# Shaping a nanobody against a BrnT family toxin

The target, a bacterial BrnT family toxin: MANLRWTWNDDKNKTNKLKHGLGFETAKLVFNDPLADSRRDPFPNEERWQTVSLAGYVIIFVVHTSPEYESENGEIIGRIISARKATKYERRAYEEGHF

The starting nanobody, numbered sequentially along its chain: QVQLVESGGGPVEAGGSLRLSCAASGRTSYSNVVAWFRQAPGKEREFLSVLIAGVPSPSIADSVKGRFTMSRDPAKITVYLQMNGLKPEDTAVYYCAAYKVPLDESDYDNNGYTDWGQGTQVTVSS

A model of the two together, with the target as the first chain:
């Protein structure tokens, strides 16, 4: 029944873990934070969003696609592009509710 | 745990429009991921649309694309399903549901829709 699945490129996940210490397996949990906030990512060729969210005790910044329903498999598919710790300014925006 | 409440259902003539609302009760922030479903008598529950908070572009099931759309009010309190061009076949109980991304990969076989409203009846007469 129309489950939301987050996917990613495995090589990008490995690079992201090496660079930022953060796996996309953890990053997908940003969508469970009701205080998560999002804004459009400037990438021109695909609708992407930037989401700031609390993951454990750390605020993270995740770039991802807008999930789309795929009638062939009955699932909602989104893709995680990158994830990192929020900057000082992004953390403040999350805490104040104005990202 | 979120308590969801649907409203706005009722009788409508074919070709008409209705706007359904889904609100979280009290001061509880509603889930980041909210979807609409419907269930006609004797049929399986059918996915209609999903919206992720902060992302204004809903994903709409092919069966209702072009007729139904989903939105969220600017205060992020209420989620809407706008239904246009209604047909007798749209007669059903309409539900909103909140989705939680599973913590364990093995849980993807279980439905992640953990919080449901009680539903609102839509009846479309010919």
């Amino acid at each position: 029944m129309a489950n939301l699945r987050w996917t990613w490129n495995d090589d990008k996940n490995k690079t992201n873990k090496l660079k930022h210490g953060l796996g996309f397996e953890t990053a997908k949990l940003v969508f469970n934070d009701p205080l998560a906030d999002s804004r459009r990512d400037p990438f021109p060729n695909e609708e992407r969003w930037q989401t700031v969210s609390l993951a454990g005790y750390v605020i993270i910044f995740v770039v991802h696609t807008s999930p789309e329903y795929e009638s062939e498999n009955g699932e909602i598919i989104g893709r995680i592009i990158s994830a990192r710790k929020a900057t000082k300014y992004e953390r403040r925006a999350y805490e104040e509710g104005h990202f | 745990q979120v308590q969801l409440v649907e409203s706005g259902g009722g009788p409508v003539e074919a070709g008409g429009s209705l706007r359904l609302s889904c609100a979280a009760s009290g001061r509880t922030s509603y889930s980041n991921v909210v979807a609409w479903f419907r269930q006609a008598p004797g049929k399986e529950r059918e996915f209609l649309s999903v919206l992720i908070a902060g992302v204004p572009s809903p994903s709409i099931a092919d069966s209702v694309k072009g007729r139904f759309t989903m939105s969220r009010d600017p205060a992020k309190i209420t989620v809407y399903l706008q239904m246009n061009g209604l047909k007798p076949e749209d007669t059903a109980v309409y539900y909103c549901a909140a989705y939680k991304v599973p913590l364990d990969e093995s849980d993807y076989d279980n439905n992640g829709y953990t919080d449901w409203g009680q539903g609102t009846q839509v009846t479309v007469s010919s």

All structures and binding outcomes here are computed predictions, never measured in an experiment.

## The loops around target F31

What does I52L+V101P do to the starting design? Binder I52 in CDR2 packs against target F31 and P67; V101 in CDR3 touches target K28 and N32, hydrogen-bonding to N32 through its backbone.

Result: The modelled interaction gets weaker, so the start remains the template, the best design so far. L52 keeps both partners, but P101 loses K28 and the hydrogen bond, probably because proline has no backbone NH.

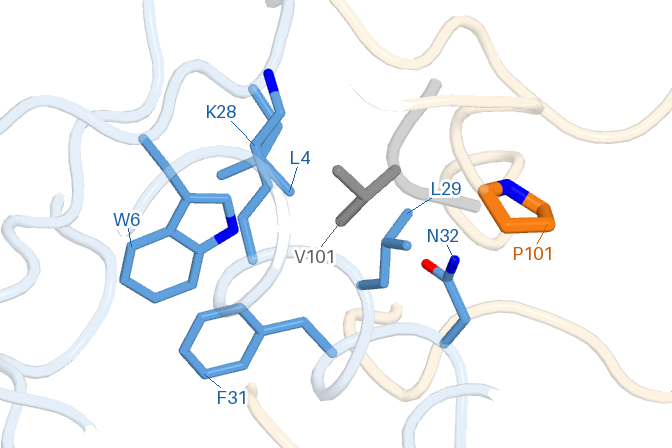
V101P near target K28, F31 and N32, with the old side chain gray, the new one orange and target residues blue. Each close-up shows one of several predicted models, with close polar atoms joined by dashes; the discussion ignores those that don't recur across predictions.

What about I52L+V101I+Y113K? This variant also changes binder Y113 in CDR3, which touches target A2 and hydrogen-bonds to its backbone.

Result: Predicted affinity is higher, and this becomes the template. I101 keeps the backbone bond and contacts target K28, L29 and F31, while K113 makes no lasting contact. Isoleucine's extra carbon plausibly improves packing against the helix, though no substitution is tested alone.

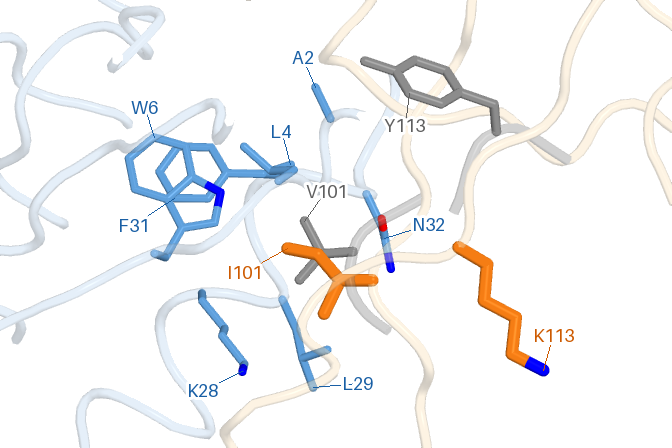
V101I and Y113K with target A2, K28, L29 and F31.

How does N32Y+V33T+V55I fare? In CDR1, binder N32 hydrogen-bonds to the backbone of target F31 and D33, and V33 touches target L4 and P67. V55 in CDR2 rests on target W49.

Result: It is a much poorer predicted binder. Y32 loses the hydrogen bonds and T33 loses P67, which seems to outweigh I55 reaching target H64.

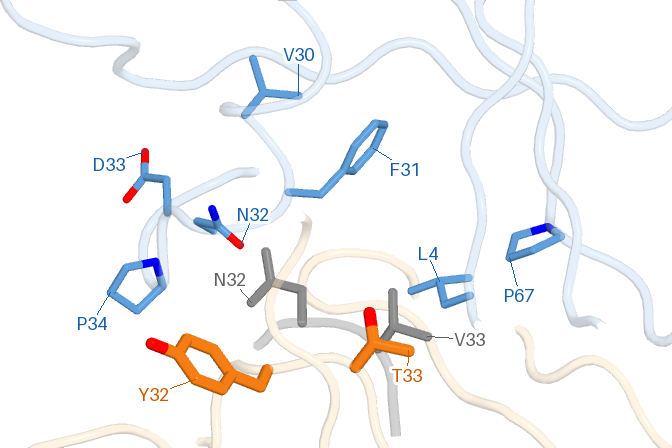
N32Y and V33T with target L4, F31, D33 and P67.

Does S31T+N111S matter? Binder S31 in CDR1 grazes target F31, and N111 in CDR3 hydrogen-bonds to target K28.

Result: The pair is predicted to be harmless, with no clear gain, and is not kept. T31 has no steady partner and S111 only brushes target N3, so the lost bond appears dispensable.

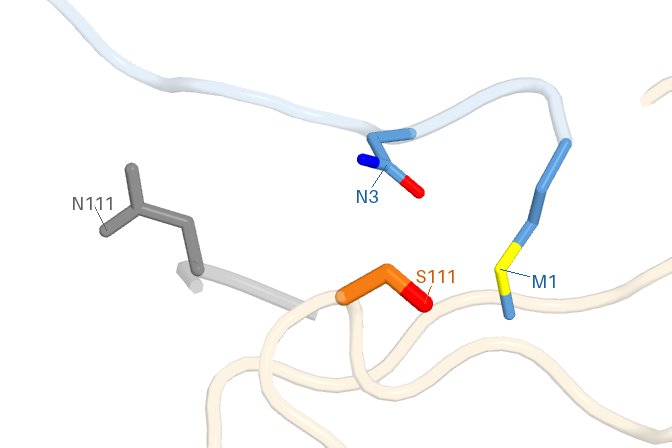
N111S near target M1 and N3, with the old binder laid onto the new pose.

## The target's N-terminal strand and outer contacts

What happens with Y99I+E105F in CDR3? Binder Y99 packs against target N3, L4 and I76 and hydrogen-bonds to the backbone of target A2. E105 has no steady partner.

Result: The modelled interaction gets much weaker. I99 holds only L4, and F105 finds no partner either. Tyrosine's long ring and hydroxyl are probably what is missed.

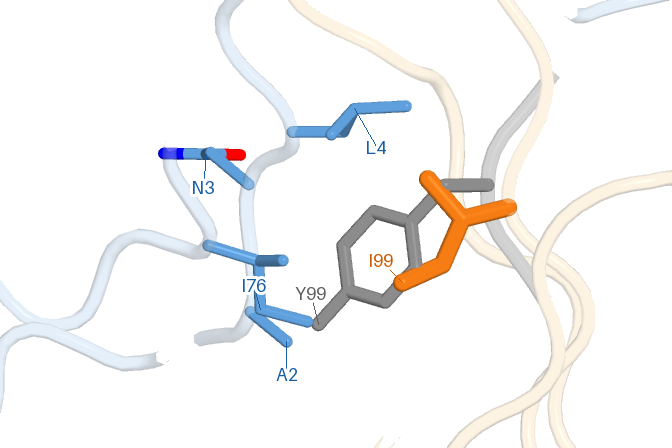
Y99I with target A2, N3, L4 and I76.

And Y30I+Y99P? Besides Y99, this replaces binder Y30 in CDR1, which lies against target P34.

Result: The variant is predicted to be very damaging. I30 loses contact and P99 retains only target L4, suggesting that these shorter side chains cannot span the same gaps.

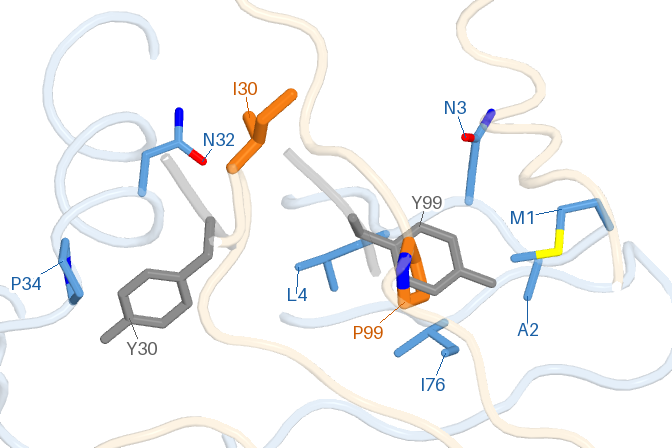
Y99P and Y30I with target A2, L4, P34 and I76.

What is the effect of P56L+Y108H? Binder P56 in CDR2 touches target W49, and Y108 in CDR3 touches target E25.

Result: Predicted affinity is lower. Neither new residue keeps a steady contact. Proline rings sit well against tryptophan and stiffen loops, so P56L may bear part of the cost.

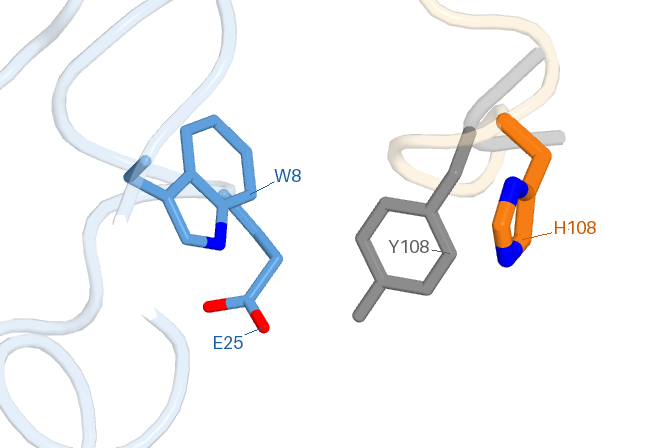
Y108H with target W8 and E25.

## Along target K28 to S38

How does N32W+S57Y+Y108N compare with the template? Binder N32 bonds to the backbone of target F31 and D33, S57 in CDR2 hydrogen-bonds to target E47, and Y108 touches target E25.

Result: This is a far poorer predicted binder. W32 spreads over target F31 to P34, A36 and T51, Y57 meets target W49, and N108 meets target W8. The hydrogen bonds from positions 32 and 57 vanish, and added bulk apparently cannot replace them.

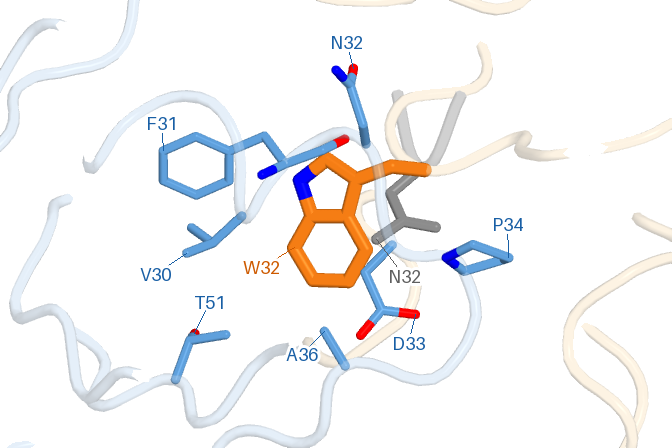
N32W with target F31, D33, P34, A36 and T51.

What about N32E+E105D? It puts an acid in place of binder N32, beside target F31 and D33, and shortens E105, which has no steady partner.

Result: The pair is predicted to be harmful. D105 stays unengaged. E32 still bonds to the backbone of target D33 but sits near that residue's negative charge, so repulsion is a likely cause.

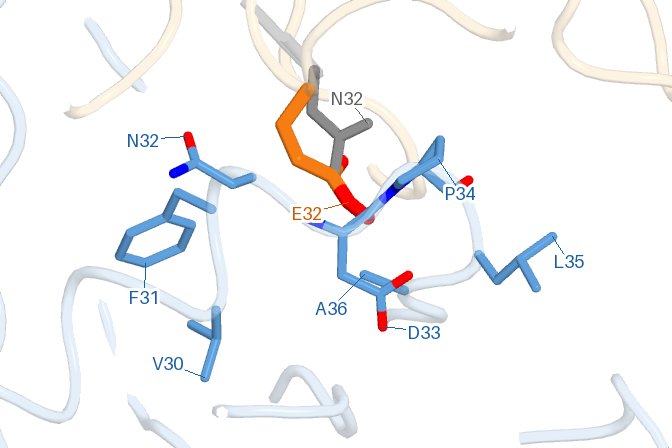
N32E with target F31, D33 and P34.

Does P102E+Y108V in CDR3 make a difference? Binder P102 grazes target L29, and Y108 touches target E25.

Result: It is predicted to be tolerated, and the template stays. E102 only skims target K28 and V108 has no steady partner, suggesting that the E25 contact contributes little.

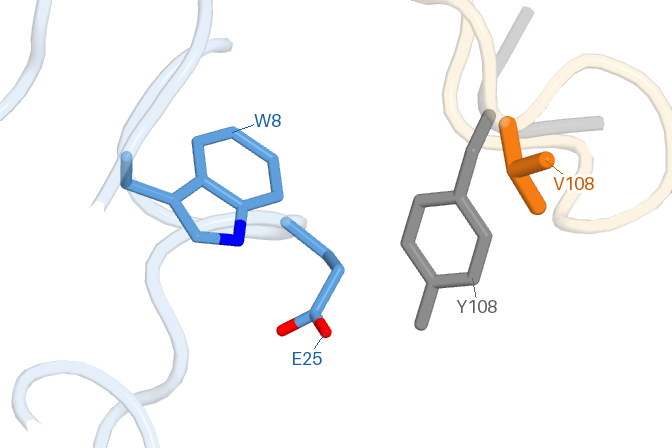
Y108V with target W8 and E25.

What follows from S57G+I101F+T114D? Binder S57 bonds to target E47, I101 contacts target K28, L29, F31 and N32, and T114 in CDR3 grazes target A2.

Result: Predicted affinity is much lower. G57 loses its bond and D114 only brushes target M1. F101 reaches target L4 and W6 but leaves L29; the ring may fit poorly, though any of the three substitutions could contribute.

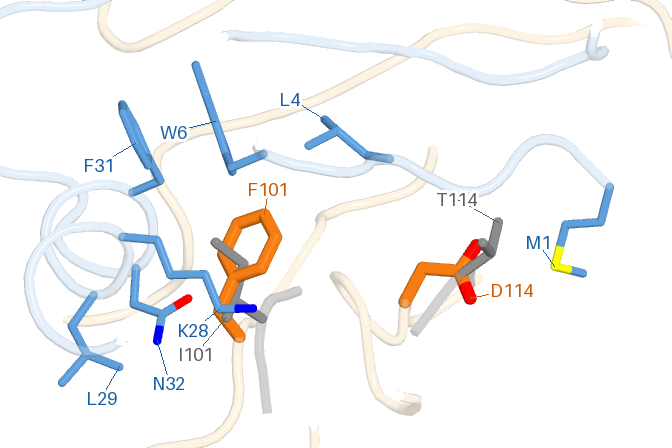
I101F and T114D with target M1, L4, W6 and L29.

How does N32S+G54N fare? Binder N32 bonds to the backbone of target F31 and D33, while G54 in CDR2 lies just at the edge of target S38 and W49.

Result: The pair is predicted to be advantageous and becomes the template. S32 retains a bond to F31's backbone, and N54 bonds to the backbone of target A36 and packs against S38. Binder Y30 also gains target N32 and D33. Small polar side chains seem suited to this exposed backbone, though the two substitutions' shares are unknown.

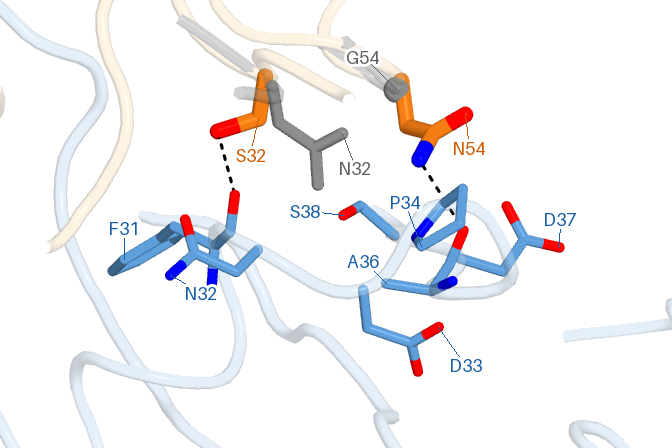
N32S and G54N with target F31, A36 and S38.

## The loop at target P34 and the patch at P67

What does Y30F+Y99N+Y108R do? Binder Y30 covers target N32, D33 and P34, Y99 holds target A2, N3, L4 and I76, and Y108 now hydrogen-bonds to target K28.

Result: The modelled interaction gets far weaker, even though R108 forms a salt bridge with target D10. F30 disengages and N99 keeps only L4. As in earlier variants, replacing Y99 is a likely culprit.

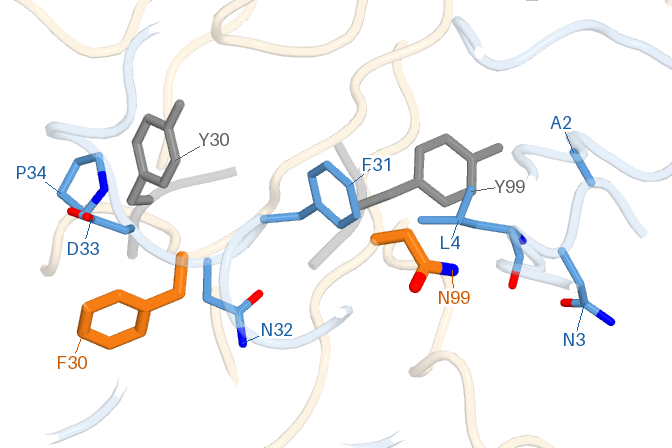
Y99N and Y30F with target A2, L4, D33 and P34.

What about Y30V+S32W+V50M? Binder Y30 lies along target N32 to P34, S32 bonds to target F31, and V50 in CDR2 packs against target P67 and I76.

Result: The variant is predicted to be very harmful, and the nanobody shifts position. V30 loses contact, W32 extends to target A36 and T51, and M50 trades P67 for E68. The two larger side chains may push the loops out of place.

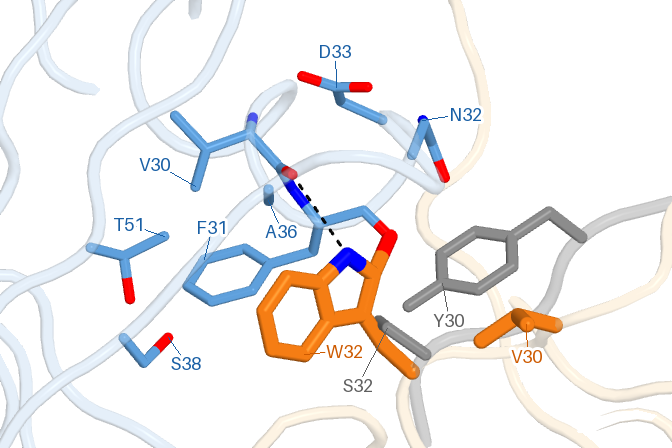
S32W and Y30V with target F31, D33, A36 and T51.

How does V33P+I101L compare? Binder V33 touches target L4 and P67; I101 now contacts target W6, K28, L29 and N32.

Result: It is a much poorer predicted binder, with an altered pose. P33 keeps only L4, L101 touches only target F31 and N32 without the backbone bond, and binder Y30 loses its partners. Proline may distort CDR1, and leucine's different branching may fit less well.

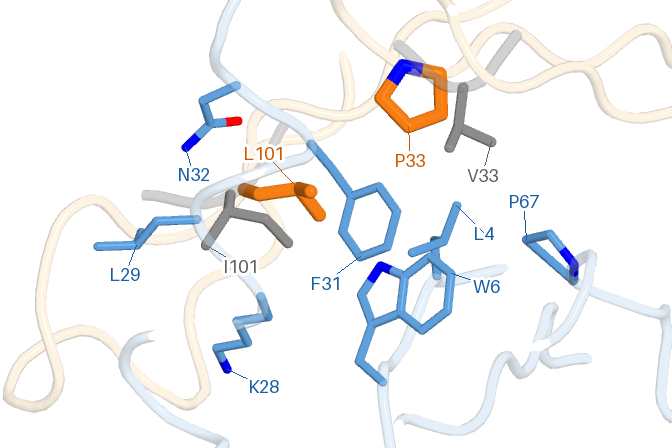
I101L and V33P with target L4, K28, N32 and P67.

What happens with V50M+N111K? Binder V50 sits against target P67 and I76, and N111 grazes target L4 and R5.

Result: Predicted affinity is far lower. M50 adds target E68 and K111 touches target N3, but the pose moves and binder Y99 loses its bond to target A2. Both methionine variants shift the pose, which suggests crowding at position 50.

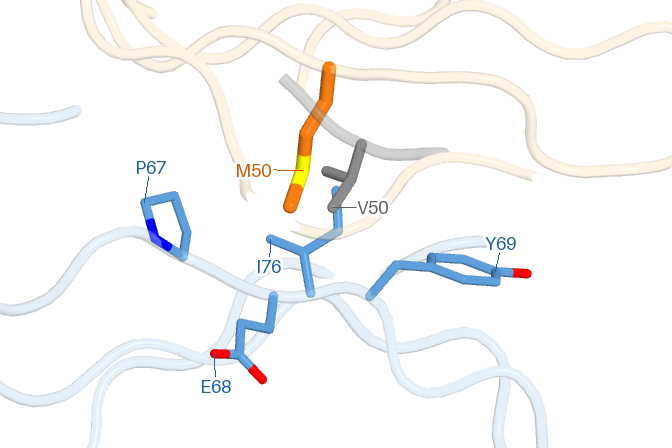
V50M with target P67, E68 and I76.

And V50F+I101F? Rings replace binder V50, on target P67 and I76, and I101, on target W6, K28, L29 and N32.

Result: The modelled interaction gets weaker. F50 keeps both partners, while F101 gains target L4 but leaves L29, and binder Y30 disengages. The extra bulk may disturb neighboring contacts.

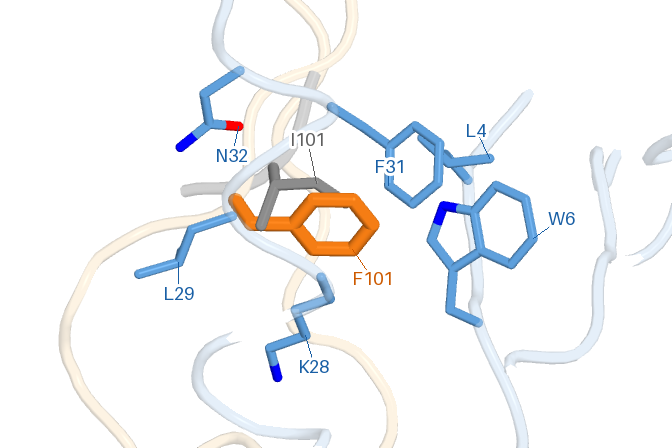
I101F with target L4, W6, K28 and L29.

What is the effect of Y30R+V55I+I101V? Binder Y30 covers target N32 to P34, V55 touches target W49, and I101 reaches from target W6 to the helix at K28.

Result: The variant is predicted to be damaging. R30 merely skims the loop and V101 loses W6. I55 adds target S38, but binder N54 loses its bond to target A36. Looser packing at 30 and 101 may explain the decline.

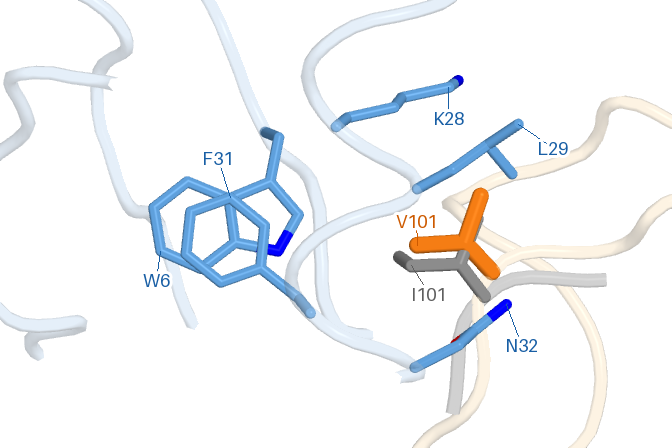
I101V with target W6, K28, L29 and N32.

How does Y30S+V50T+A53K fare? Binder Y30 lies on target N32 to P34, V50 on target P67 and I76, and A53 in CDR2 grazes target S38.

Result: Predicted affinity is much lower, and the pose changes. S30 loses contact, T50 hardly reaches I76, and K53 only brushes P34. Threonine is about valine's size, so its polarity may be the drawback on this hydrophobic patch.

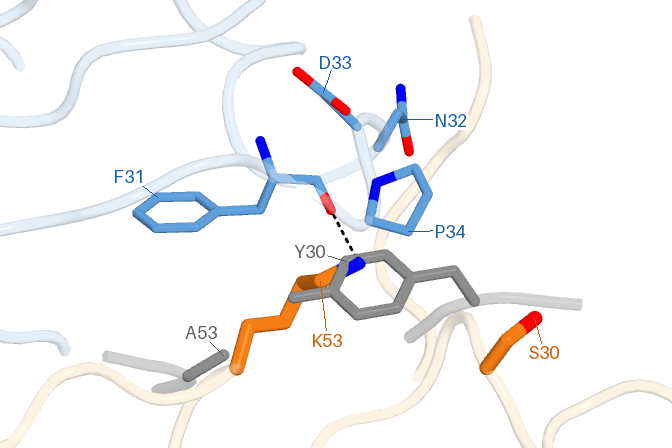
Y30S and A53K with target F31, N32, D33 and P34.

## What the toxin wants from a binder

The best design carries N32S+I52L+G54N+V101I+Y113K and is a far better predicted binder than the start, with a confidently modelled interface: QVQLVESGGGPVEAGGSLRLSCAASGRTSYSSVVAWFRQAPGKEREFLSVLLANVPSPSIADSVKGRFTMSRDPAKITVYLQMNGLKPEDTAVYYCAAYKIPLDESDYDNNGKTDWGQGTQVTVSS

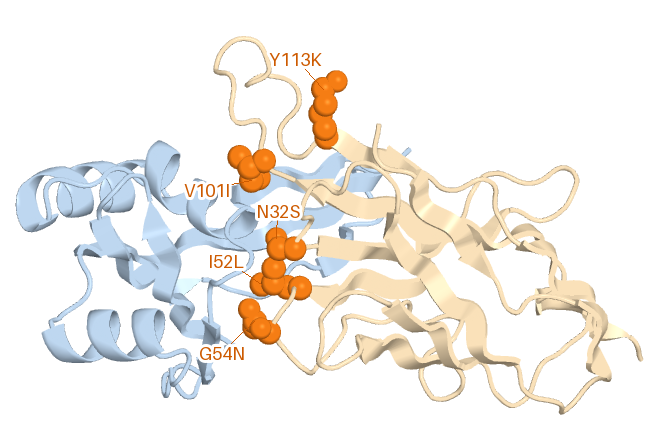
The final complex, with the target pale blue, the binder pale orange and side chains that differ from the start as orange spheres.

Because substitutions always come in groups, preferences at single positions are inferences. The predictions favor tyrosine at binder 99, across the target's N-terminal strand, and at 30, along target N32 to P34. They favor isoleucine at 101, with its backbone bond to target N32, and modest hydrophobic side chains at 33, 50 and 52, around target L4, F31, P67 and I76.

Small, uncharged polar residues suit binder 32, 54 and 57, which hydrogen-bond to the target's F31 backbone, A36 backbone and E47. Binder V55 and P56 cover target W49. Positions 31, 102, 108 and 111 accept at least some changes.

The predictions disfavor rings or an acid at 32, bulk or polarity at 50, proline or phenylalanine at 101, and losing either tyrosine at 30 or 99. A larger side chain that touches more of this target does not reliably raise predicted affinity.